Designing a minibinder against the toxin CcdB

Let us begin with a phenylalanine, which sits on a loop of the bacterial toxin CcdB and offers its ring to an approaching helix. CcdB is our target, and our binder is a 92-residue helical protein. All structures and binding effects here are computed; none is measured.

The target: MARFDVYANPGNHAATTPYLLDVQSDLLNGLDSRMVIPLRSLKHFPKVKLSTQLTPIFTIEGEKYLLETPKMGAIPLRVLKSHVTSLAQAQDQITAAMDFLFQGY

The starting binder: SNEIRTKFKDYSDRFKALLAKLGGISDDFKEAVAGQFNLAEAVINQAKKPDDYRSDLRVLDMLISMQLKKVDPSNKAALEAAQAEFRQLFLN

In silico complex, binder last:
């Protein structure tokens, strides 16, 4: 389990947001919860500009997903079972989105 | 009916025009708001029920609130009025 790991969404919105991105510091891996950001499928969306500094787009297994940074929340560690991939190589972009959320610029 | 879609598009256009008119609002914030309005419009256009887009509307309200904490006092009343209209149209 590492920061920026991507998990299958175990919740009832998995059809629209199939993945969760773990953004919690590895120094906090001892907690029984993880701070996650939902990844929304863009499969059926029109080709309009959706990618911003606040909500970047990532490709996972050939499909595009929008990071819904404002919908960040805590989820119990016990439900994060299905590891999919890592977005650690995009850490600067993810961190910038989180900074935008908390700083407002 | 297309009533919610038409109301949202109209409000979105007017809010973006308001932000372009107001001074002291960063380009990054304007871009983030425009992107979130585009996302919300796309979700509304595909929605089968209001619950499909409720959280996207609440994100927009949050973004407006974030700007209100930072806006030049001379622009505060205009953004407060715009937020009140948004809440009346879409959150009540």
């Amino acid at each position: 389990m590492a920061r920026f790991d991507v998990y299958a969404n175990p919740g009832n919105h998995a059809a629209t947001t199939p993945y969760l991105l773990d953004v919690q510091s590895d120094l906090l891996n001892g907690l029984d919860s993880r701070m996650v950001i939902p990844l929304r499928s863009l499969k059926h969306f029109p080709k309009v500009k959706l990618s911003t500094q606040l909500t970047p787009i990532f490709t996972i297994e050939g499909e595009k997903y929008l990071l819904e940074t404002p919908k960040m929340g805590a989820i119990p560690l016990r439900v994060l079972k299905s590891h999919v991939t890592s977005l650690a190589q995009a850490q600067d972009q993810i961190t910038a989105a989180m900074d935008f959320l908390f700083q407002g610029y | 009916s297309n009533e919610i879609r038409t109301k949202f598009k109209d409000y979105s256009d007017r809010f973006k025009a308001l932000l372009a008119k107001l001074g002291g609002i960063s380009d990054d914030f304007k871009e983030a708001v425009a992107g979130q309005f585009n996302l919300a419009e796309a979700v509304i256009n595909q929605a089968k029920k209001p619950d499909d887009y409720r959280s996207d509307l609440r994100v927009l309200d949050m973004l407006i609130s974030m700007q209100l904490k930072k806006v030049d006092p001379s622009n505060k009343a205009a953004l407060e009025a715009a937020q009140a209209e948004f809440r009346q149209l879409f959150l009540n």

That ring is target F45, and the binder's second helix covers it with L39, A42 and V43. Further along, binder A32 meets target L54 and F100. The third helix lies across target P70 and L101, while its D56 forms salt bridges with target R40 and K71. Each design modifies the best so far, which we call the incumbent, and all substitutions are in the binder.

1. Computationally, the binder carrying E31Q, N38D and L63G binds far less well than the starting design. No reliable complex emerges. N38 had hydrogen-bonded to the backbone of target K49, L63 had rested on target L54, and E31 only grazed the target. Aspartate lacks asparagine's donor group and glycine removes a hydrophobic side chain, but we cannot apportion the blame.

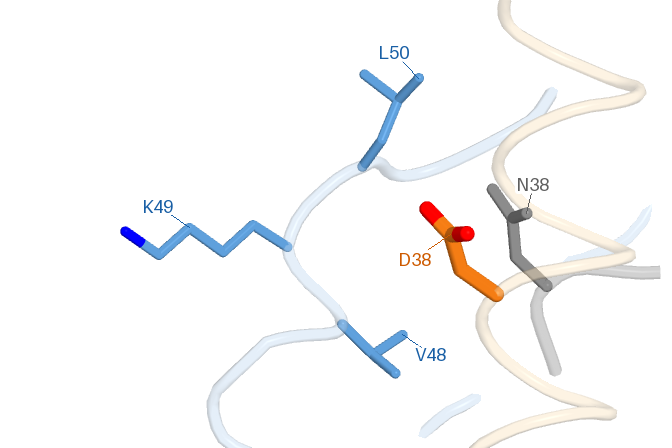
N38D beside target V48, K49 and L50, with the old side chain gray, the new one orange and target residues blue. Dashes in these pictures mark polar contacts in a single prediction; the text follows the consensus of the predictions, so the two can differ.

2. The binder bearing L39M is predicted to stick worse than the incumbent. Leucine touched target F45, and methionine reaches target R40, V48 and L66 as well. However, binder N38 loses its backbone hydrogen bond, so the extra reach may come at a neighbor's expense.

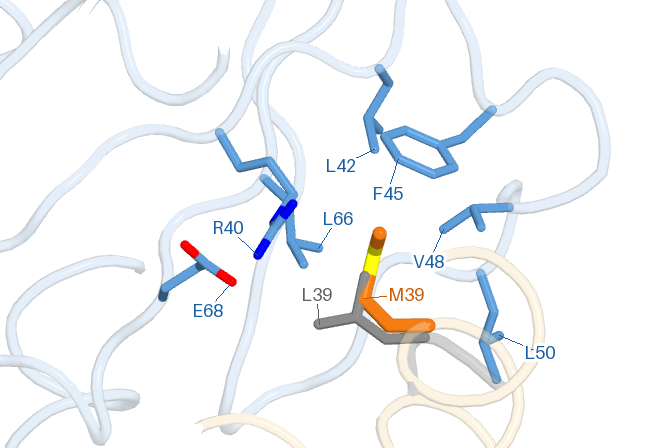
L39M among target R40, F45, V48 and L66.

3. With A32Y, V43Y and K70Q, we get a far weaker predicted hit, with no dependable binding arrangement. Two large rings replace small side chains that lay against target L54, F100 and F45, and the lysine that bonded to target G104's backbone is gone. Crowding is plausible, though no substitution is isolated.

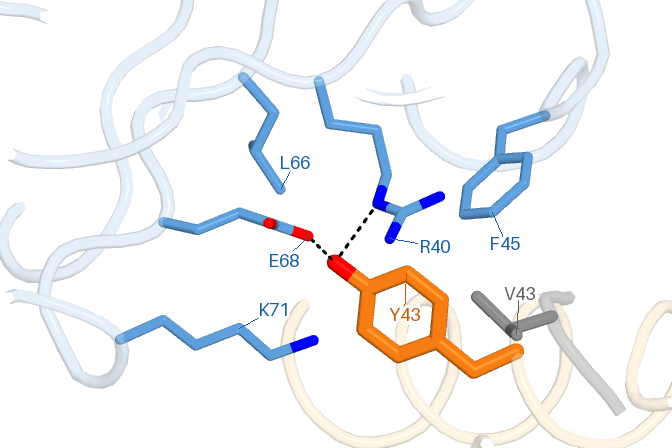
V43Y near target R40, F45 and K71.

4. When A32G is introduced alone, predicted binding is greatly weakened, and the binder finds no convincing placement. Alanine's methyl group had nestled against target L54 and F100. Glycine probably costs both that packing and some helix stability.

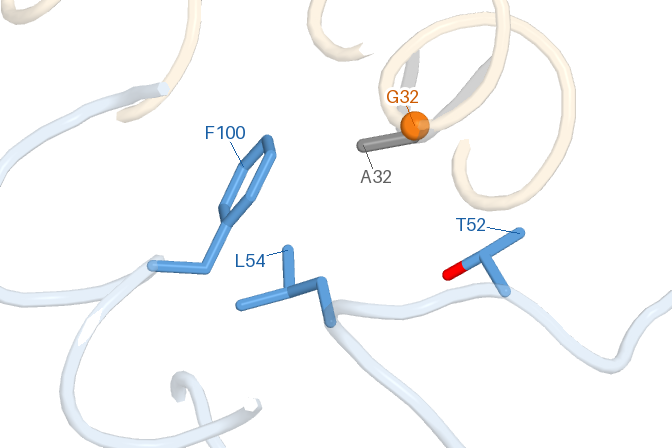
A32G near target L54 and F100, with the variant overlaid on the earlier pose.

5. Assuming the binder acquires D28K, the complex is expected to be more stable. Aspartate hardly reached target Q53, F100 and Y105, whereas lysine lies against all three. Its long hydrocarbon stem seems better suited to aromatic surroundings than a short carboxylate. This design becomes the incumbent.

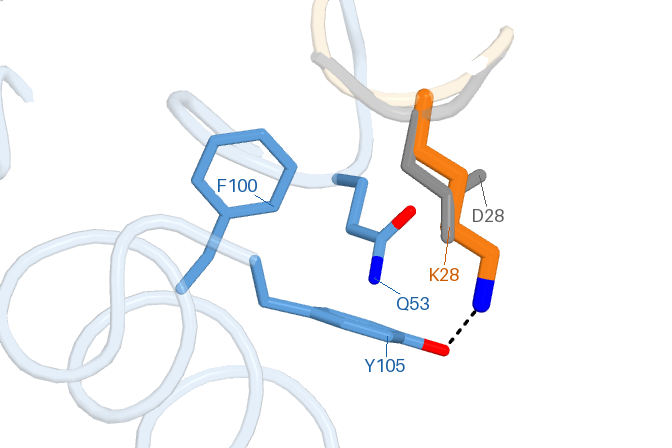
D28K beside target Q53, F100 and Y105.

6. In the calculations, G35W compares very unfavorably with the incumbent. Glycine skimmed the target's K49 to S51 loop, while tryptophan presses on target V48, L50, T52 and L66. Meanwhile, binder N38 loses its hydrogen bond and binder K28 leaves target Y105, suggesting that the ring is too large for this space.

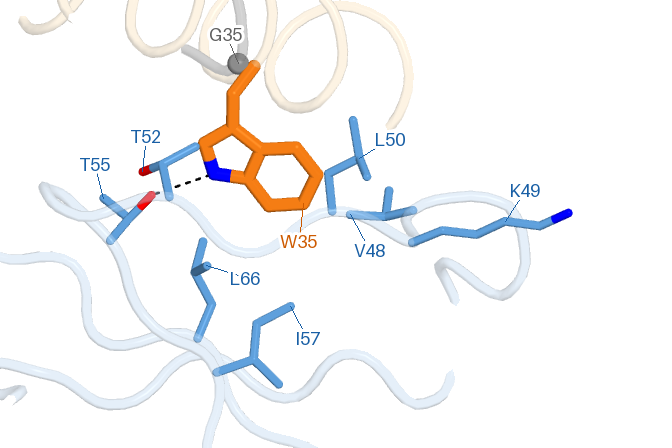
G35W among target V48, L50, T52 and L66.

7. The Q46A binder is modelled as holding on less well. Glutamine hydrogen-bonded to the backbone of target H44 and leaned on target F45. Alanine makes no lasting contact, presumably being too short for either job.

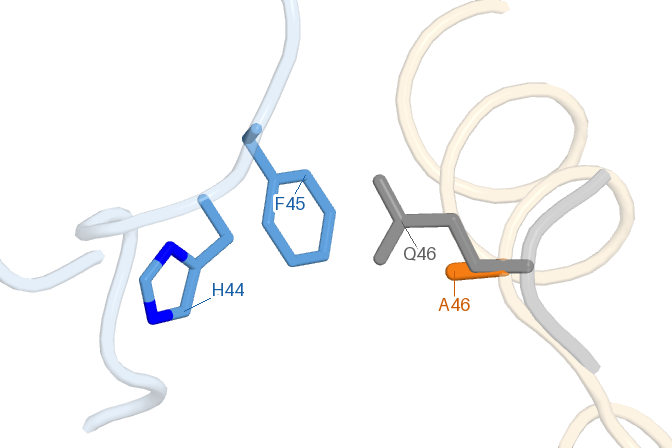
Q46A beside target H44 and F45.

8. A42Y gives a weaker predicted hit. Tyrosine keeps alanine's contact with target F45 and adds target P46. But binder V43 and Q46 both lose F45, and Q46 also loses its hydrogen bond. The ring appears to displace useful neighbors.

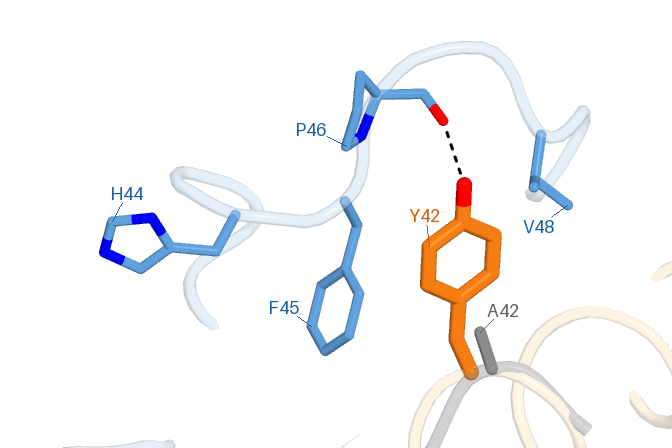
A42Y near target F45 and P46.

9. When A32H, N38D and Q46Y go in together, computed binding falls sharply, leaving no trustworthy pose. They replace the methyl against target L54 and F100 and both amides that bonded to the backbone of the target's F45 loop. Any of these could be responsible.

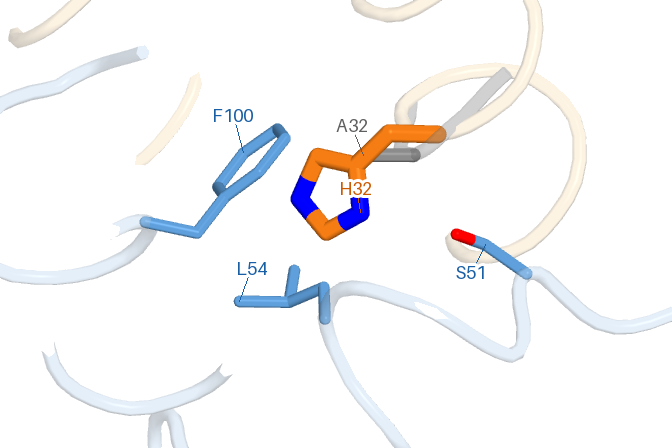
A32H near target L54 and F100, with the variant overlaid on the earlier pose.

10. If the binder takes on F29Y, E31K and D56G, the predicted complex is much less stable, and its geometry is uncertain. F29 and E31 only brushed the target, but D56 paired with target R40 and K71, despite nearby target E68's like charge. Losing those salt bridges is the natural suspect, although it is never tested alone.

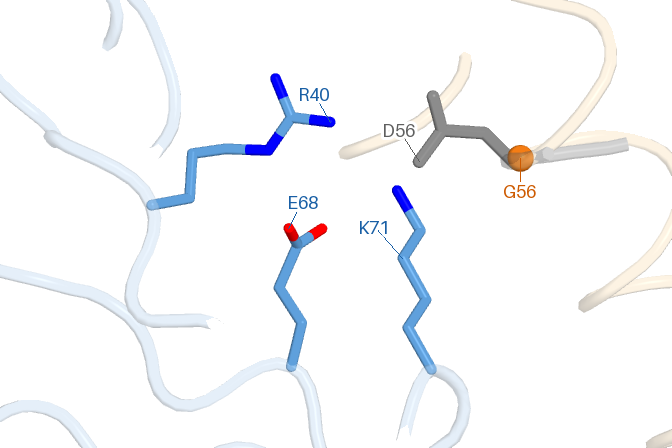
D56G near target R40, E68 and K71, with the variant overlaid on the earlier pose.

11. Computationally, the M62L binder performs comparably to the incumbent. Methionine rested on target P70 and L101, which the shorter leucine scarcely reaches, while binder F29 settles onto target F100. Close packing here seems dispensable, or else compensated. We keep methionine.

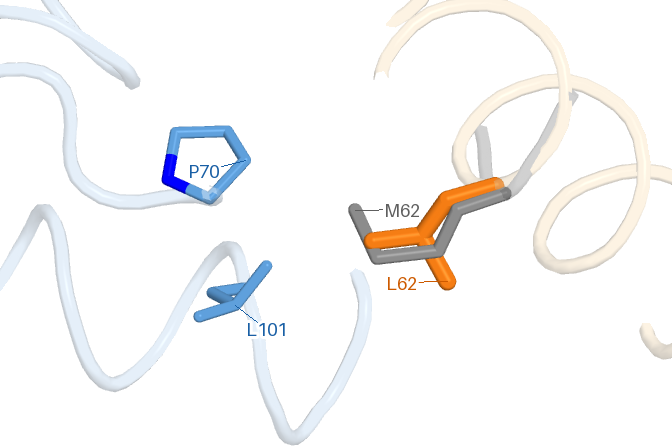
M62L beside target P70 and L101.

12. The binder bearing F29R, A82M and F86H is predicted to stick better than the incumbent. Phenylalanine made only glancing contact with target F100. Arginine hydrogen-bonds to its backbone and lies against both it and target G104. Binder Q36 gains target L54 as binder L63 loses it, and binder K28 leaves target Q53 and Y105. Positions 82 and 86, in the fourth helix, make no sustained target contact before or after. Arginine is the likeliest explanation, but indirect effects of the other two remain possible. All three are carried forward.

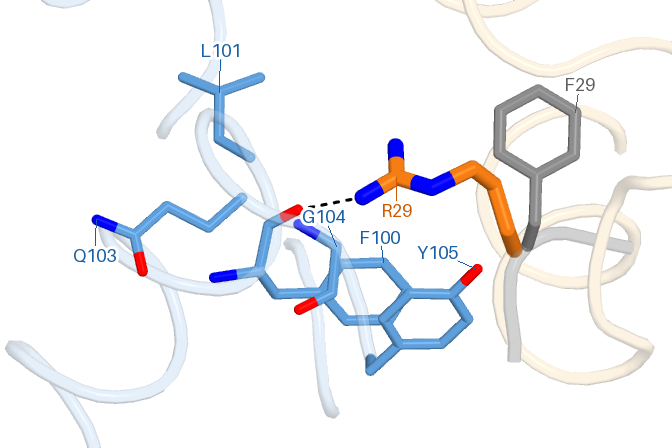
F29R near target F100 and G104.

13. With E31T, A42M and V59I, the predicted hit is far weaker, and no credible complex forms. E31 was peripheral, while A42 sat on target F45, and V59 on target P70 and K71. Both packing residues grow, so crowding could contribute, but the effects are inseparable.

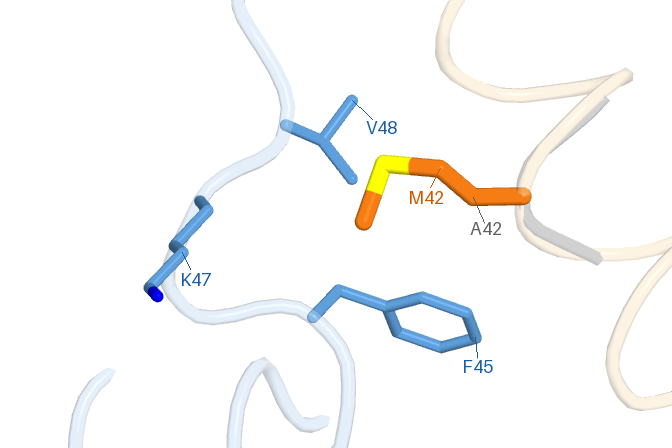
A42M near target F45 and V48, with the variant overlaid on the earlier pose.

14. When L39V is introduced, modelled binding is weakened. Leucine now rests on target L66, and valine keeps that contact while adding target L50. Elsewhere, binder E31 gains a salt bridge to target K49, but binder Q36 and M66 lose their packing. The contacts give no clear verdict. Since methionine also falls short, leucine's particular shape may matter.

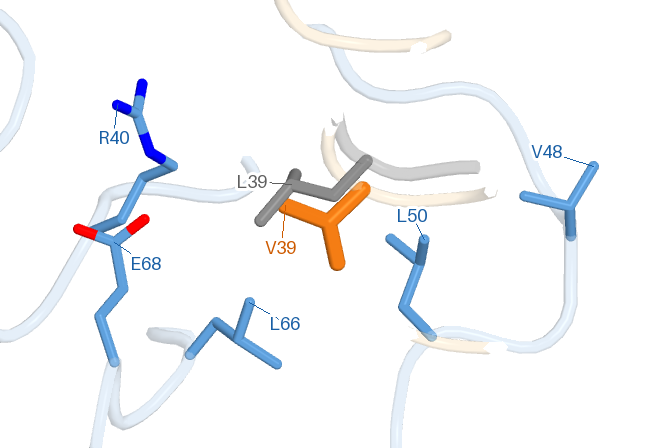
L39V near target L50 and L66.

15. Assuming the binder acquires G35A, the complex is expected to be about as stable as before. The added methyl meets target L50, which glycine only skirted. Other contacts are traded, with binder K28 gaining a hydrogen bond to target Q53 and binder R29 losing its own. There is apparently room for a methyl, though not for tryptophan. Glycine stays.

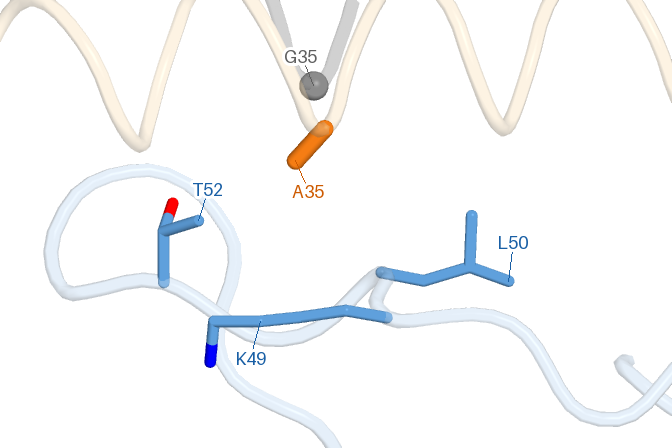
G35A beside target K49, L50 and T52.

16. In the calculations, V59T binds comparably to the incumbent. Threonine retains valine's contact with target P70 but not K71. Their similar shapes probably explain the tolerance for a hydroxyl, and we retain valine.

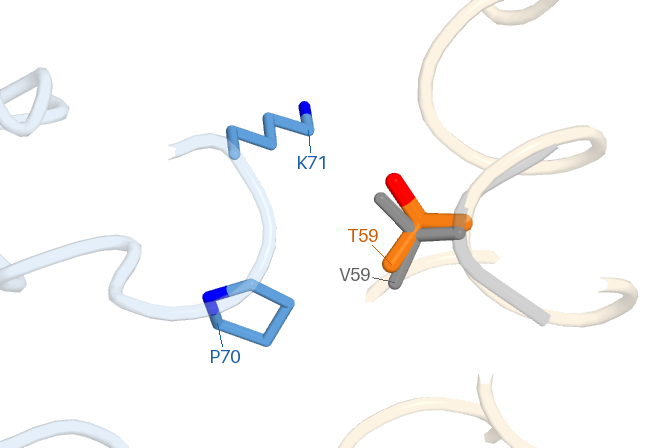
V59T beside target P70 and K71.

The best overall is design 12, which carries D28K, F29R, A82M and F86H. Its interface is modelled with confidence, and its predicted binding is far better than at the start.

Its sequence: SNEIRTKFKDYSDRFKALLAKLGGISDKRKEAVAGQFNLAEAVINQAKKPDDYRSDLRVLDMLISMQLKKVDPSNKAALEAMQAEHRQLFLN

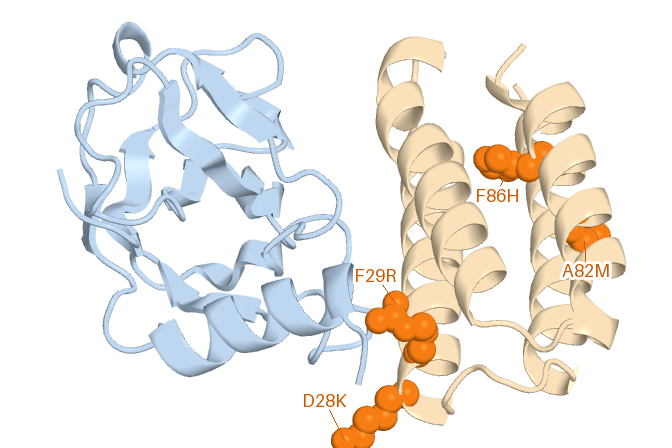
The final complex, with the target pale blue, the binder pale orange and side chains that differ from the start as orange spheres.

So what does CcdB want from a binder? Near target F100, the predictions favor alanine at binder position 32 and long, basic side chains at 28 and 29, although K28's packing does not persist and R29 arrives with other substitutions. Along the target's F45 loop, they favor glycine or alanine at binder position 35, leucine at 39, alanine at 42 and glutamine at 46. Binder N38, V43 and D56 look worth keeping for their hydrogen bond, packing and salt bridges, respectively, though each is changed only in combination. Over target P70, the binder has more latitude, with valine or threonine at 59 and methionine or leucine at 62. The predictions argue against glycine at 32, bulky rings at 35 or 42, and extra contacts bought at the cost of hydrogen bonds to the target's backbone.